The target is the archaeal large ribosomal subunit protein eL31: MPDEQVYTIPLSDRRKAHKNKRASRAINMIKEFLENHMNTEEVKIDIDLNEKIWRNSASNPPSKIRVRALKRDDGVVEAYLAE

The starting binder is a nanobody, numbered sequentially along its chain: EVQLVESGGGLVQPGGSLRLSCAASGRTLSDYAMAWFRQAPGQEREFVAGIGRSGGETLYADSVRGRFTNSRDNSKNTLYLQMNSLRAEDTAVYYCAARRSWFIGILANPSVIKYWGQGTLVTVSS

Backbone model:
């Protein structure tokens, strides 16, 4: 089985971005979290996770998110919605 | 919302071949990564093969690599498993599985599969 971890990622700092950029900030926060915690330089966001962050527009992402992260043999981490 | 129906199972001699099909209805599969699992009596479901939404990316369990080929035809909303050089240990109920995903690696984890078929029995016996 590939290396797999589940995280609950706090996203409260996304509110520091301008309201129309908060979802983009949240995506970047997820990527930065996983880069640090799983020692990777590349994180790819899966479709359902992406949609969860963008569900109500760029300005209303969730304040935390559960993510299932899978590290591939080539070192790339794939991030999935874990709900 | 998505229904998966497997077909093509049956009795086959060791060394023989079968081709399984999985027809989907309810939605087109173009956003779905697809997989085959199998379950022998008294065993947990095990991953057999995965394929990405476009059909280009594939993943196989070590036990079937080189003998089984997973493919898909999105115009027919159908997933296929060509099984060659069958062995007695391949005897199982084979399940079609789907998860909406841009990637295939997660498919090996059955707990995250969204849609399952009902299964088709493959028996490899002389």
């Amino acid at each position: 089985m590939p290396d797999e971890q589940v995280y609950t990622i706090p996203l409260s700092d996304r509110r520091k971005a301008h309201k129309n950029k908060r979802a983009s900030r949240a995506i970047n926060m997820i990527k930065e979290f996983l880069e640090n915690h799983m020692n990777t330089e590349e994180v790819k966001i899966d479709i359902d996770l992406n949609e969860k962050i963008w569900r109500n527009s760029a300005s209303n992402p969730p304040s935390k998110i559960r993510v299932r992260a899978l590290k591939r043999d080539d070192g790339v981490v794939e991030a999935y919605l874990a709900e | 919302e998505v229904q998966l129906v497997e077909s093509g199972g049956g009795l086959v001699q060791p060394g023989g071949s079968l081709r399984l099909s999985c027809a989907a209805s309810g939605r087109t599969l173009s956003d779905y990564a697809m997989a085959w699992f199998r379950q022998a009596p008294g065993q947990e479901r095990e991953f057999v093969a995965g394929i990405g939404r476009s059909g280009g990316e594939t993943l196989y369990a070590d036990s079937v690599r080189g003998r089984f080929t997973n493919s898909r035809d999105n115009s027919k909303n159908t997933l296929y498993l060509q099984m060659n050089s069958l062995r007695a240990e391949d005897t199982a109920v084979y399940y079609c599985a789907a998860r909406r995903s841009w990637f295939i690696g997660i498919l090996a984890n059955p707990s995250v599969i969204k849609y399952w078929g009902q299964g088709t029995l493959v028996t490899v016996s002389s």

All structures and binding outcomes here are computed, not measured.

Problem. Is the Arg100→Phe + Trp102→Gln mutant, changed in CDR3, predicted to gain or lose affinity against the reference (the best design so far, initially the starting binder)?

Solution. It loses a great deal of predicted affinity, and no reliable binding pose emerges. Binder Arg100 forms salt bridges with target Asp48 and Glu51, while binder Trp102 lies against target Ile45, Asp46 and Ile47. Losing either the charge or the large ring could be responsible.

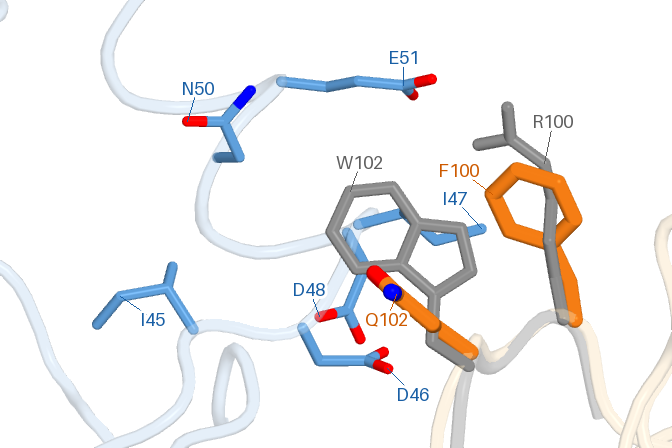
Arg100→Phe + Trp102→Gln near target Ile47, Asp48 and Glu51, with old side chains gray, new ones orange and target residues blue. Here and below, any dashes link polar atoms that lie close in one sampled model; the text follows the consensus of the predictions, so the two can differ.

Problem. Claim: Asp31→Leu + Arg99→Phe + Arg100→Lys + Gly105→Asp improves predicted binding. Agree or disagree?

Solution. Disagree; predicted binding is far worse, with no convincing pose. Of these binder residues, only Arg100 makes substantial contact in the reference. Lysine keeps its charge, but the three accompanying swaps prevent judging it as a substitute.

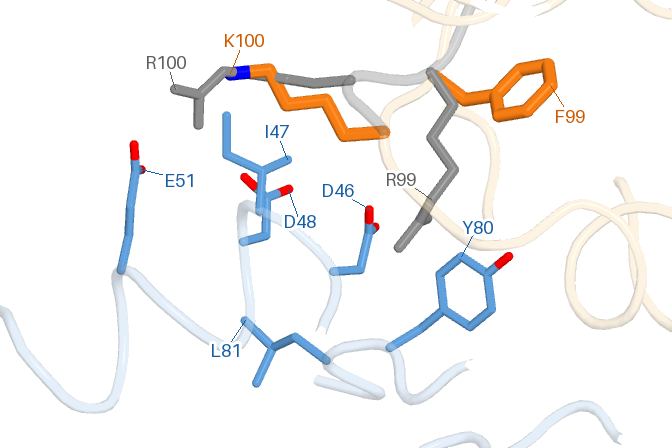
Arg100→Lys + Arg99→Phe, overlaid on the reference pose, near target Asp48, Glu51 and Tyr80.

Problem. What would you expect from Arg100→Tyr + Phe103→Trp + Gly105→Asn + Ile106→Asp?

Solution. Expect much weaker binding; the pose is uncertain. Besides removing the binder's Arg100 salt bridges, this enlarges Phe103, which nestles among target Lys44, Ile45, Asp46, Glu78 and Tyr80. It also puts charge where binder Ile106 meets target Arg68 and Tyr80.

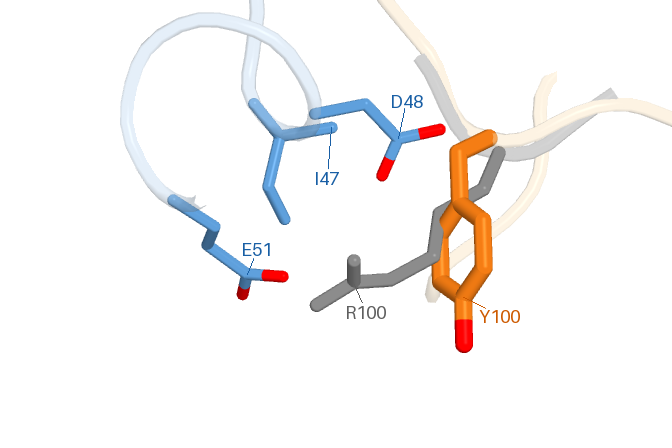
Arg100→Tyr, overlaid on the reference pose, beside target Ile47, Asp48 and Glu51.

Problem. With Ser101→Leu, does the modelled binder become less sticky?

Solution. Yes, it is predicted to be less sticky. Leucine reaches target Tyr80 but cannot make serine's hydrogen bond to target Asp46. Neighboring contacts rearrange: binder Arg99 gains a salt bridge to target Asp48, while binder Trp102 leaves target Ile45. The gains apparently fail to cover the losses.

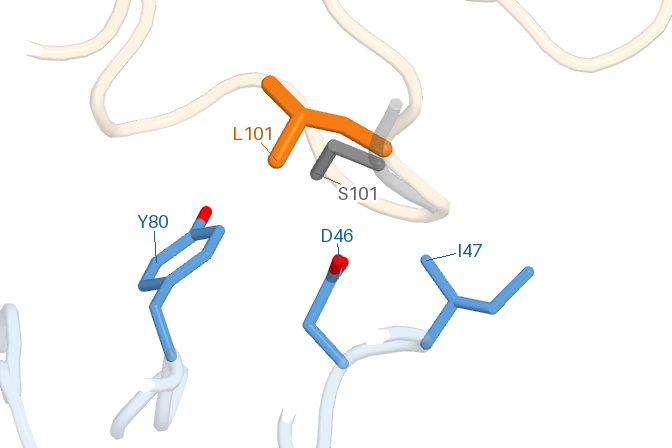
Ser101→Leu with target Asp46, Ile47 and Tyr80.

Problem. Which better describes the Asp31→Asn + Arg99→Gln + Arg100→Gln + Phe103→Met mutant: stronger or weaker than the reference?

Solution. Far weaker in the prediction, and without a dependable pose. Glutamine cannot form the salt bridges of binder Arg100, and methionine lacks the flat ring of Phe103. Both are plausible causes.

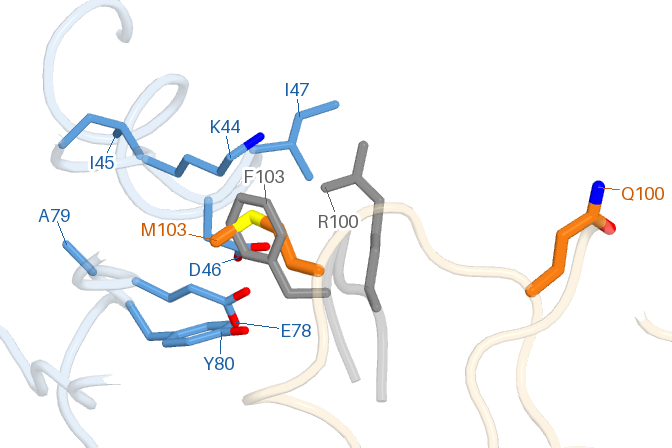
Phe103→Met + Arg100→Gln near target Lys44, Asp46, Ile47 and Tyr80.

Problem. Does Gly105→Asp + Ile106→Val + Ala108→Asp + Val112→Ile push predicted affinity up or down?

Solution. Down, in the model. Binder Asp105 gains a salt bridge to target Arg72 but sits near the negative target Glu78, which may offset it. Binder residues 106 and 112 trade target Arg68 for Leu70, and binder Asn109 loses its hydrogen bond to target Glu4.

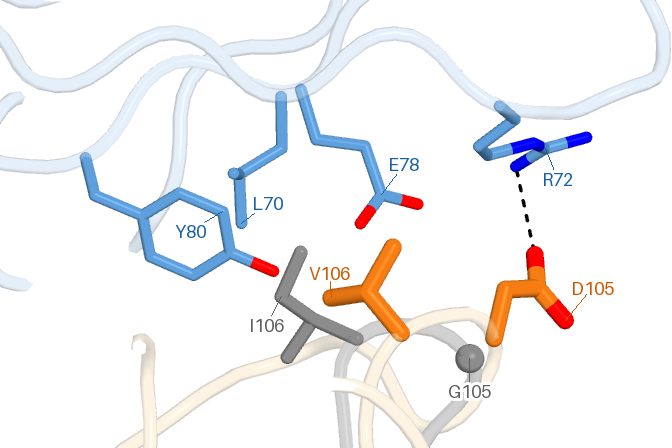
Ile106→Val + Gly105→Asp near target Leu70, Arg72, Glu78 and Tyr80, with the reference overlaid on the new pose.

Problem. Does the Ala108→Arg + Val112→Thr mutant gain or lose predicted affinity?

Solution. It gains predicted affinity and becomes the reference. Binder Arg108 rests against target Met1, which alanine only grazed, and Thr112 keeps valine's contact with target Arg68. Binder Arg99 also gains a salt bridge to target Asp46. Neither swap can be credited alone.

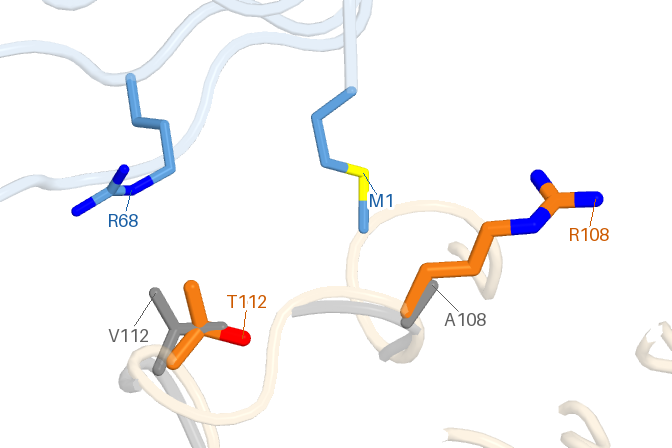
Val112→Thr + Ala108→Arg with target Met1 and Arg68.

Problem. Claim: Ile106→Val + Asn109→Lys makes a better predicted binder than the reference. Agree or disagree?

Solution. Disagree; it is predicted to bind worse. Binder Lys109 turns a hydrogen bond with target Glu4 into a salt bridge, but approaches the positive target Arg68, which binder Thr112 stops touching. These costs may outweigh the added contact between binder Val106 and target Leu70.

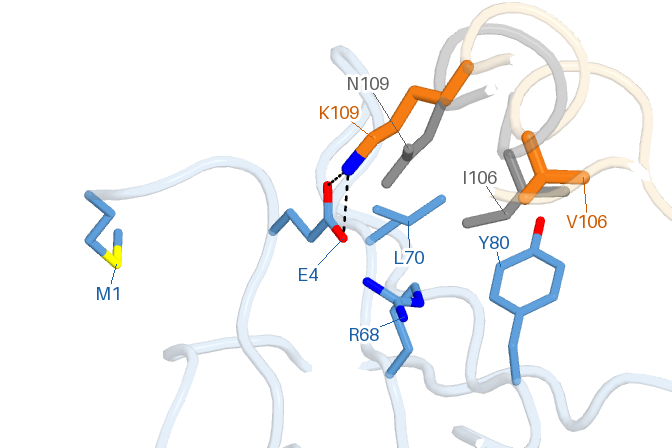
Ile106→Val + Asn109→Lys near target Glu4, Arg68, Leu70 and Tyr80.

Problem. What would you expect from Trp102→Asp?

Solution. Expect weaker binding. The backbone hydrogen bond to target Asp46 survives, but contact with target Ile45 disappears and a negative charge now sits beside Asp46. Lost packing and repulsion probably both matter.

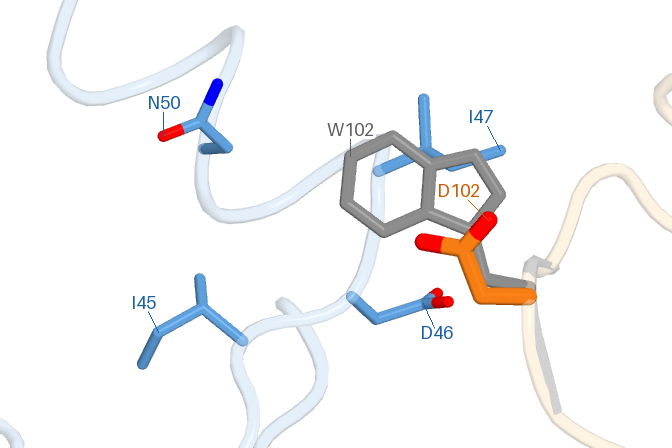
Trp102→Asp with target Ile45, Asp46, Ile47 and Asn50.

Problem. Does Gly105→Tyr make the modelled binder less sticky?

Solution. No, predicted stickiness is about equal, so the reference stays. Tyrosine lies against target Leu70 and Arg72, where glycine made little contact. The contacts do not explain why this brings no gain.

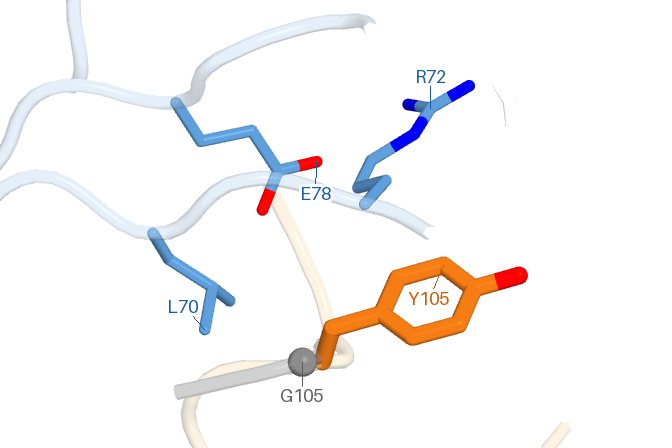
Gly105→Tyr with target Leu70, Arg72 and Glu78.

Problem. Is the Arg99→Lys + Gly105→Tyr + Ile106→Val + Thr112→Trp mutant stronger or weaker than the reference?

Solution. It is a stronger predicted binder and becomes the reference. Binder Trp112 extends beyond threonine's contact with target Arg68 to Tyr80 and Glu4, hydrogen-bonding to the latter. Binder Tyr105 now also touches target Pro2 and hydrogen-bonds to Asp73. Binder Lys99 gives up the salt bridge to target Asp46 and joins Val106 against target Tyr80. Broader aromatic coverage may help, though the swaps cannot be separated.

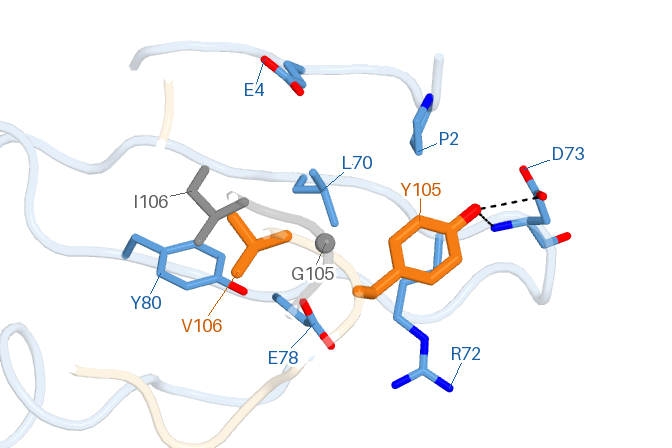
Gly105→Tyr + Ile106→Val near target Leu70, Arg72, Asp73 and Tyr80.

Problem. Does Ser101→Ala move predicted affinity up or down?

Solution. Down, by the prediction. Removing the hydroxyl removes the hydrogen bond to target Asp46, and binder Phe103 loses touch with target Tyr80. Together with the leucine mutant, this suggests the bond helps position the loop.

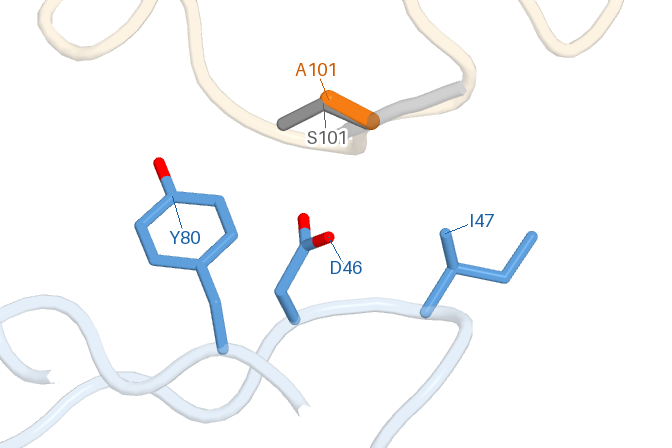
Ser101→Ala with target Asp46, Ile47 and Tyr80.

Problem. Does the Trp102→Leu + Tyr105→Glu + Val106→Lys + Ser111→Trp mutant gain or lose predicted affinity?

Solution. Predicted affinity falls sharply, and no trustworthy pose remains. Two contacting rings vanish, a charge replaces the valine against target Tyr80, and binder Ser111, which hydrogen-bonded to target Arg68, becomes bulky. Any of these could contribute.

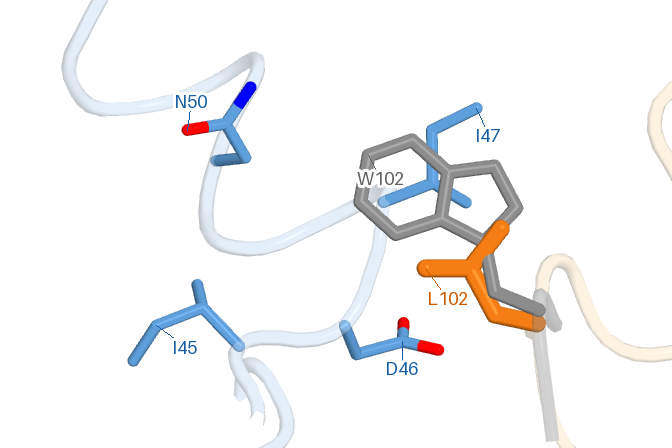
Trp102→Leu near target Ile45, Asp46, Ile47 and Asn50.

Problem. Claim: Ser101→Pro + Tyr105→His + Val106→Asp + Asn109→Phe improves predicted binding. Agree or disagree?

Solution. Disagree; predicted binding is far worse and the pose unresolved. Proline and phenylalanine lack the groups that hydrogen-bonded to target Asp46 and Glu4. Aspartate also seems a poor replacement for valine against target Tyr80.

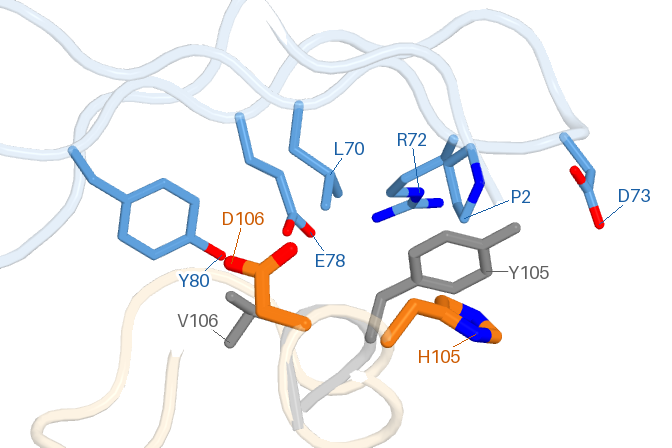
Tyr105→His + Val106→Asp, overlaid on the reference pose, near target Leu70, Arg72, Asp73 and Tyr80.

Problem. What would you expect from Asp31→Leu + Tyr105→His?

Solution. Expect weaker binding. Histidine keeps contact with target Arg72 but loses Pro2, Leu70 and the hydrogen bond to Asp73. Binder residue 31, in CDR1, makes little contact either way, so the smaller ring is the likelier cause.

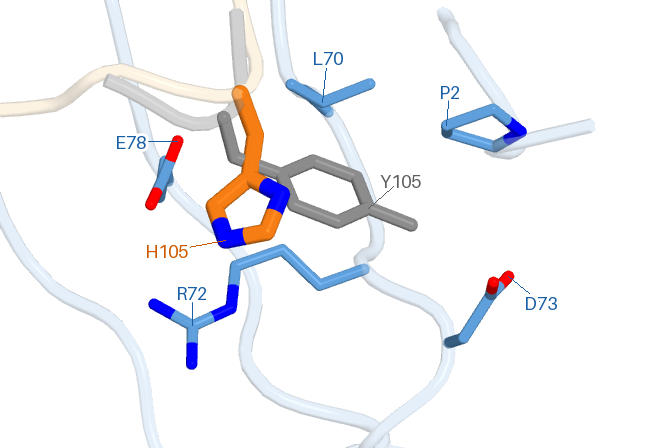
Tyr105→His near target Pro2, Leu70, Arg72 and Asp73.

Problem. With Trp102→Ser + Trp112→Arg, does the modelled binder become less sticky?

Solution. Yes, it is predicted to be far less sticky. Binder Ser102 adds a hydrogen bond to target Asp46 but loses Ile45 and Asn50. Binder Arg112 forms a salt bridge with target Glu4, yet leaves Tyr80 and brings like charge near Arg68. Binder Asn109 and Ser111 lose their hydrogen bonds too. The new polar contacts seem unable to replace two broad rings.

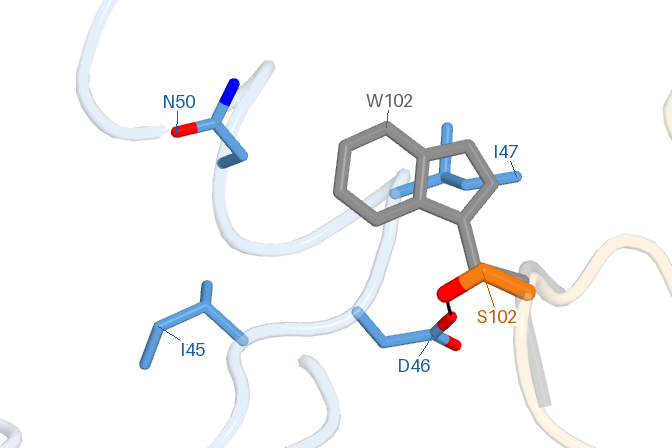
Trp102→Ser with target Ile45, Asp46, Ile47 and Asn50.

Problem. Is the Ser101→Glu + Phe103→Ser mutant stronger or weaker than the reference?

Solution. It is predicted to be much weaker, with no credible pose. Glutamate would place negative charge where serine hydrogen-bonded to target Asp46. Shrinking binder Phe103 would also uncover the patch around target Lys44 and Tyr80.

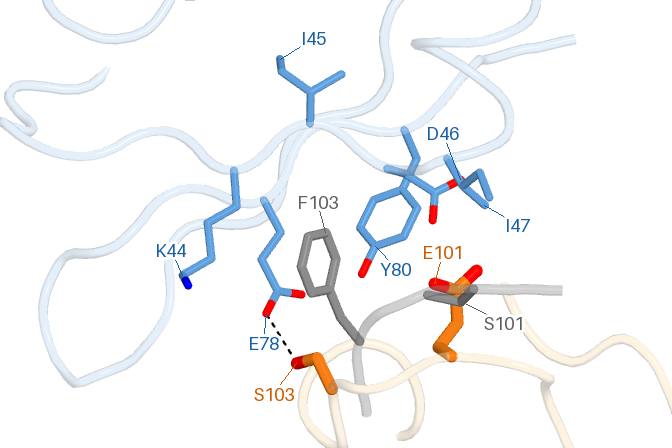
Phe103→Ser + Ser101→Glu near target Lys44, Asp46, Glu78 and Tyr80.

Problem. Does Arg100→Trp + Ser101→Thr push predicted affinity up or down?

Solution. Down, in the model. Threonine preserves the hydrogen bond to target Asp46. Tryptophan covers target Ile47, Asp48 and Glu51 but forms no salt bridges, suggesting that this acidic helical patch prefers charge to bulk.

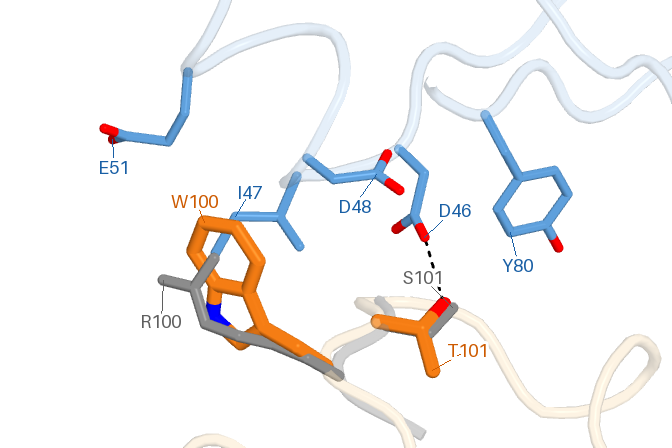
Arg100→Trp + Ser101→Thr near target Asp46, Ile47, Asp48 and Glu51.

Problem. Does the Asn109→Lys mutant gain or lose predicted affinity?

Solution. It gains predicted affinity and becomes the reference. Where asparagine hydrogen-bonded to target Glu4, lysine forms salt bridges with both Asp3 and Glu4 and touches Leu70, although binder Ser111 loses its bond to target Arg68. Unlike in the earlier mutant with this swap, lysine avoids Arg68, so its value probably depends on the surrounding loop.

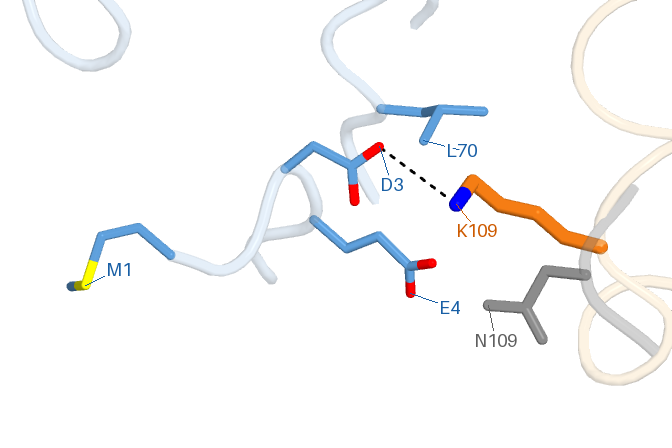
Asn109→Lys with target Met1, Asp3, Glu4 and Leu70.

This mutant is the best design overall, predicted to bind far better than the starting nanobody, with a confidently modelled interface: EVQLVESGGGLVQPGGSLRLSCAASGRTLSDYAMAWFRQAPGQEREFVAGIGRSGGETLYADSVRGRFTNSRDNSKNTLYLQMNSLRAEDTAVYYCAAKRSWFIYVLRKPSWIKYWGQGTLVTVSS

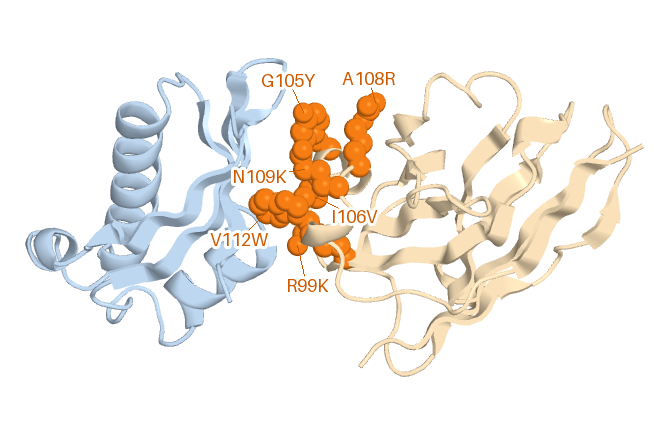
The final complex, with the target pale blue, the binder pale orange and side chains that differ from the start as orange spheres.

The predictions favor an interface carried by CDR3. At its core, the binder has arginine at 100 for target Asp48 and Glu51, and a small hydroxyl side chain at 101 for target Asp46. Tryptophan at 102 and phenylalanine at 103 cover the target from Lys44 to Ile47, along with Asn50, Glu78 and Tyr80.

Farther along, the favored combination is tyrosine at 105 for target Leu70, Arg72 and Asp73, a nonpolar residue at 106 for Tyr80, and tryptophan at 112 for Glu4, Arg68 and Tyr80. Lysine at 109 helps when it can reach target Asp3 and Glu4. Binder Lys99 and Arg108 are retained, though neither was tested alone.

The predictions disfavor shrinking the contacting rings, losing the hydroxyl at 101, and placing negative charge beside target Asp46 or Glu78 or positive charge beside target Arg68.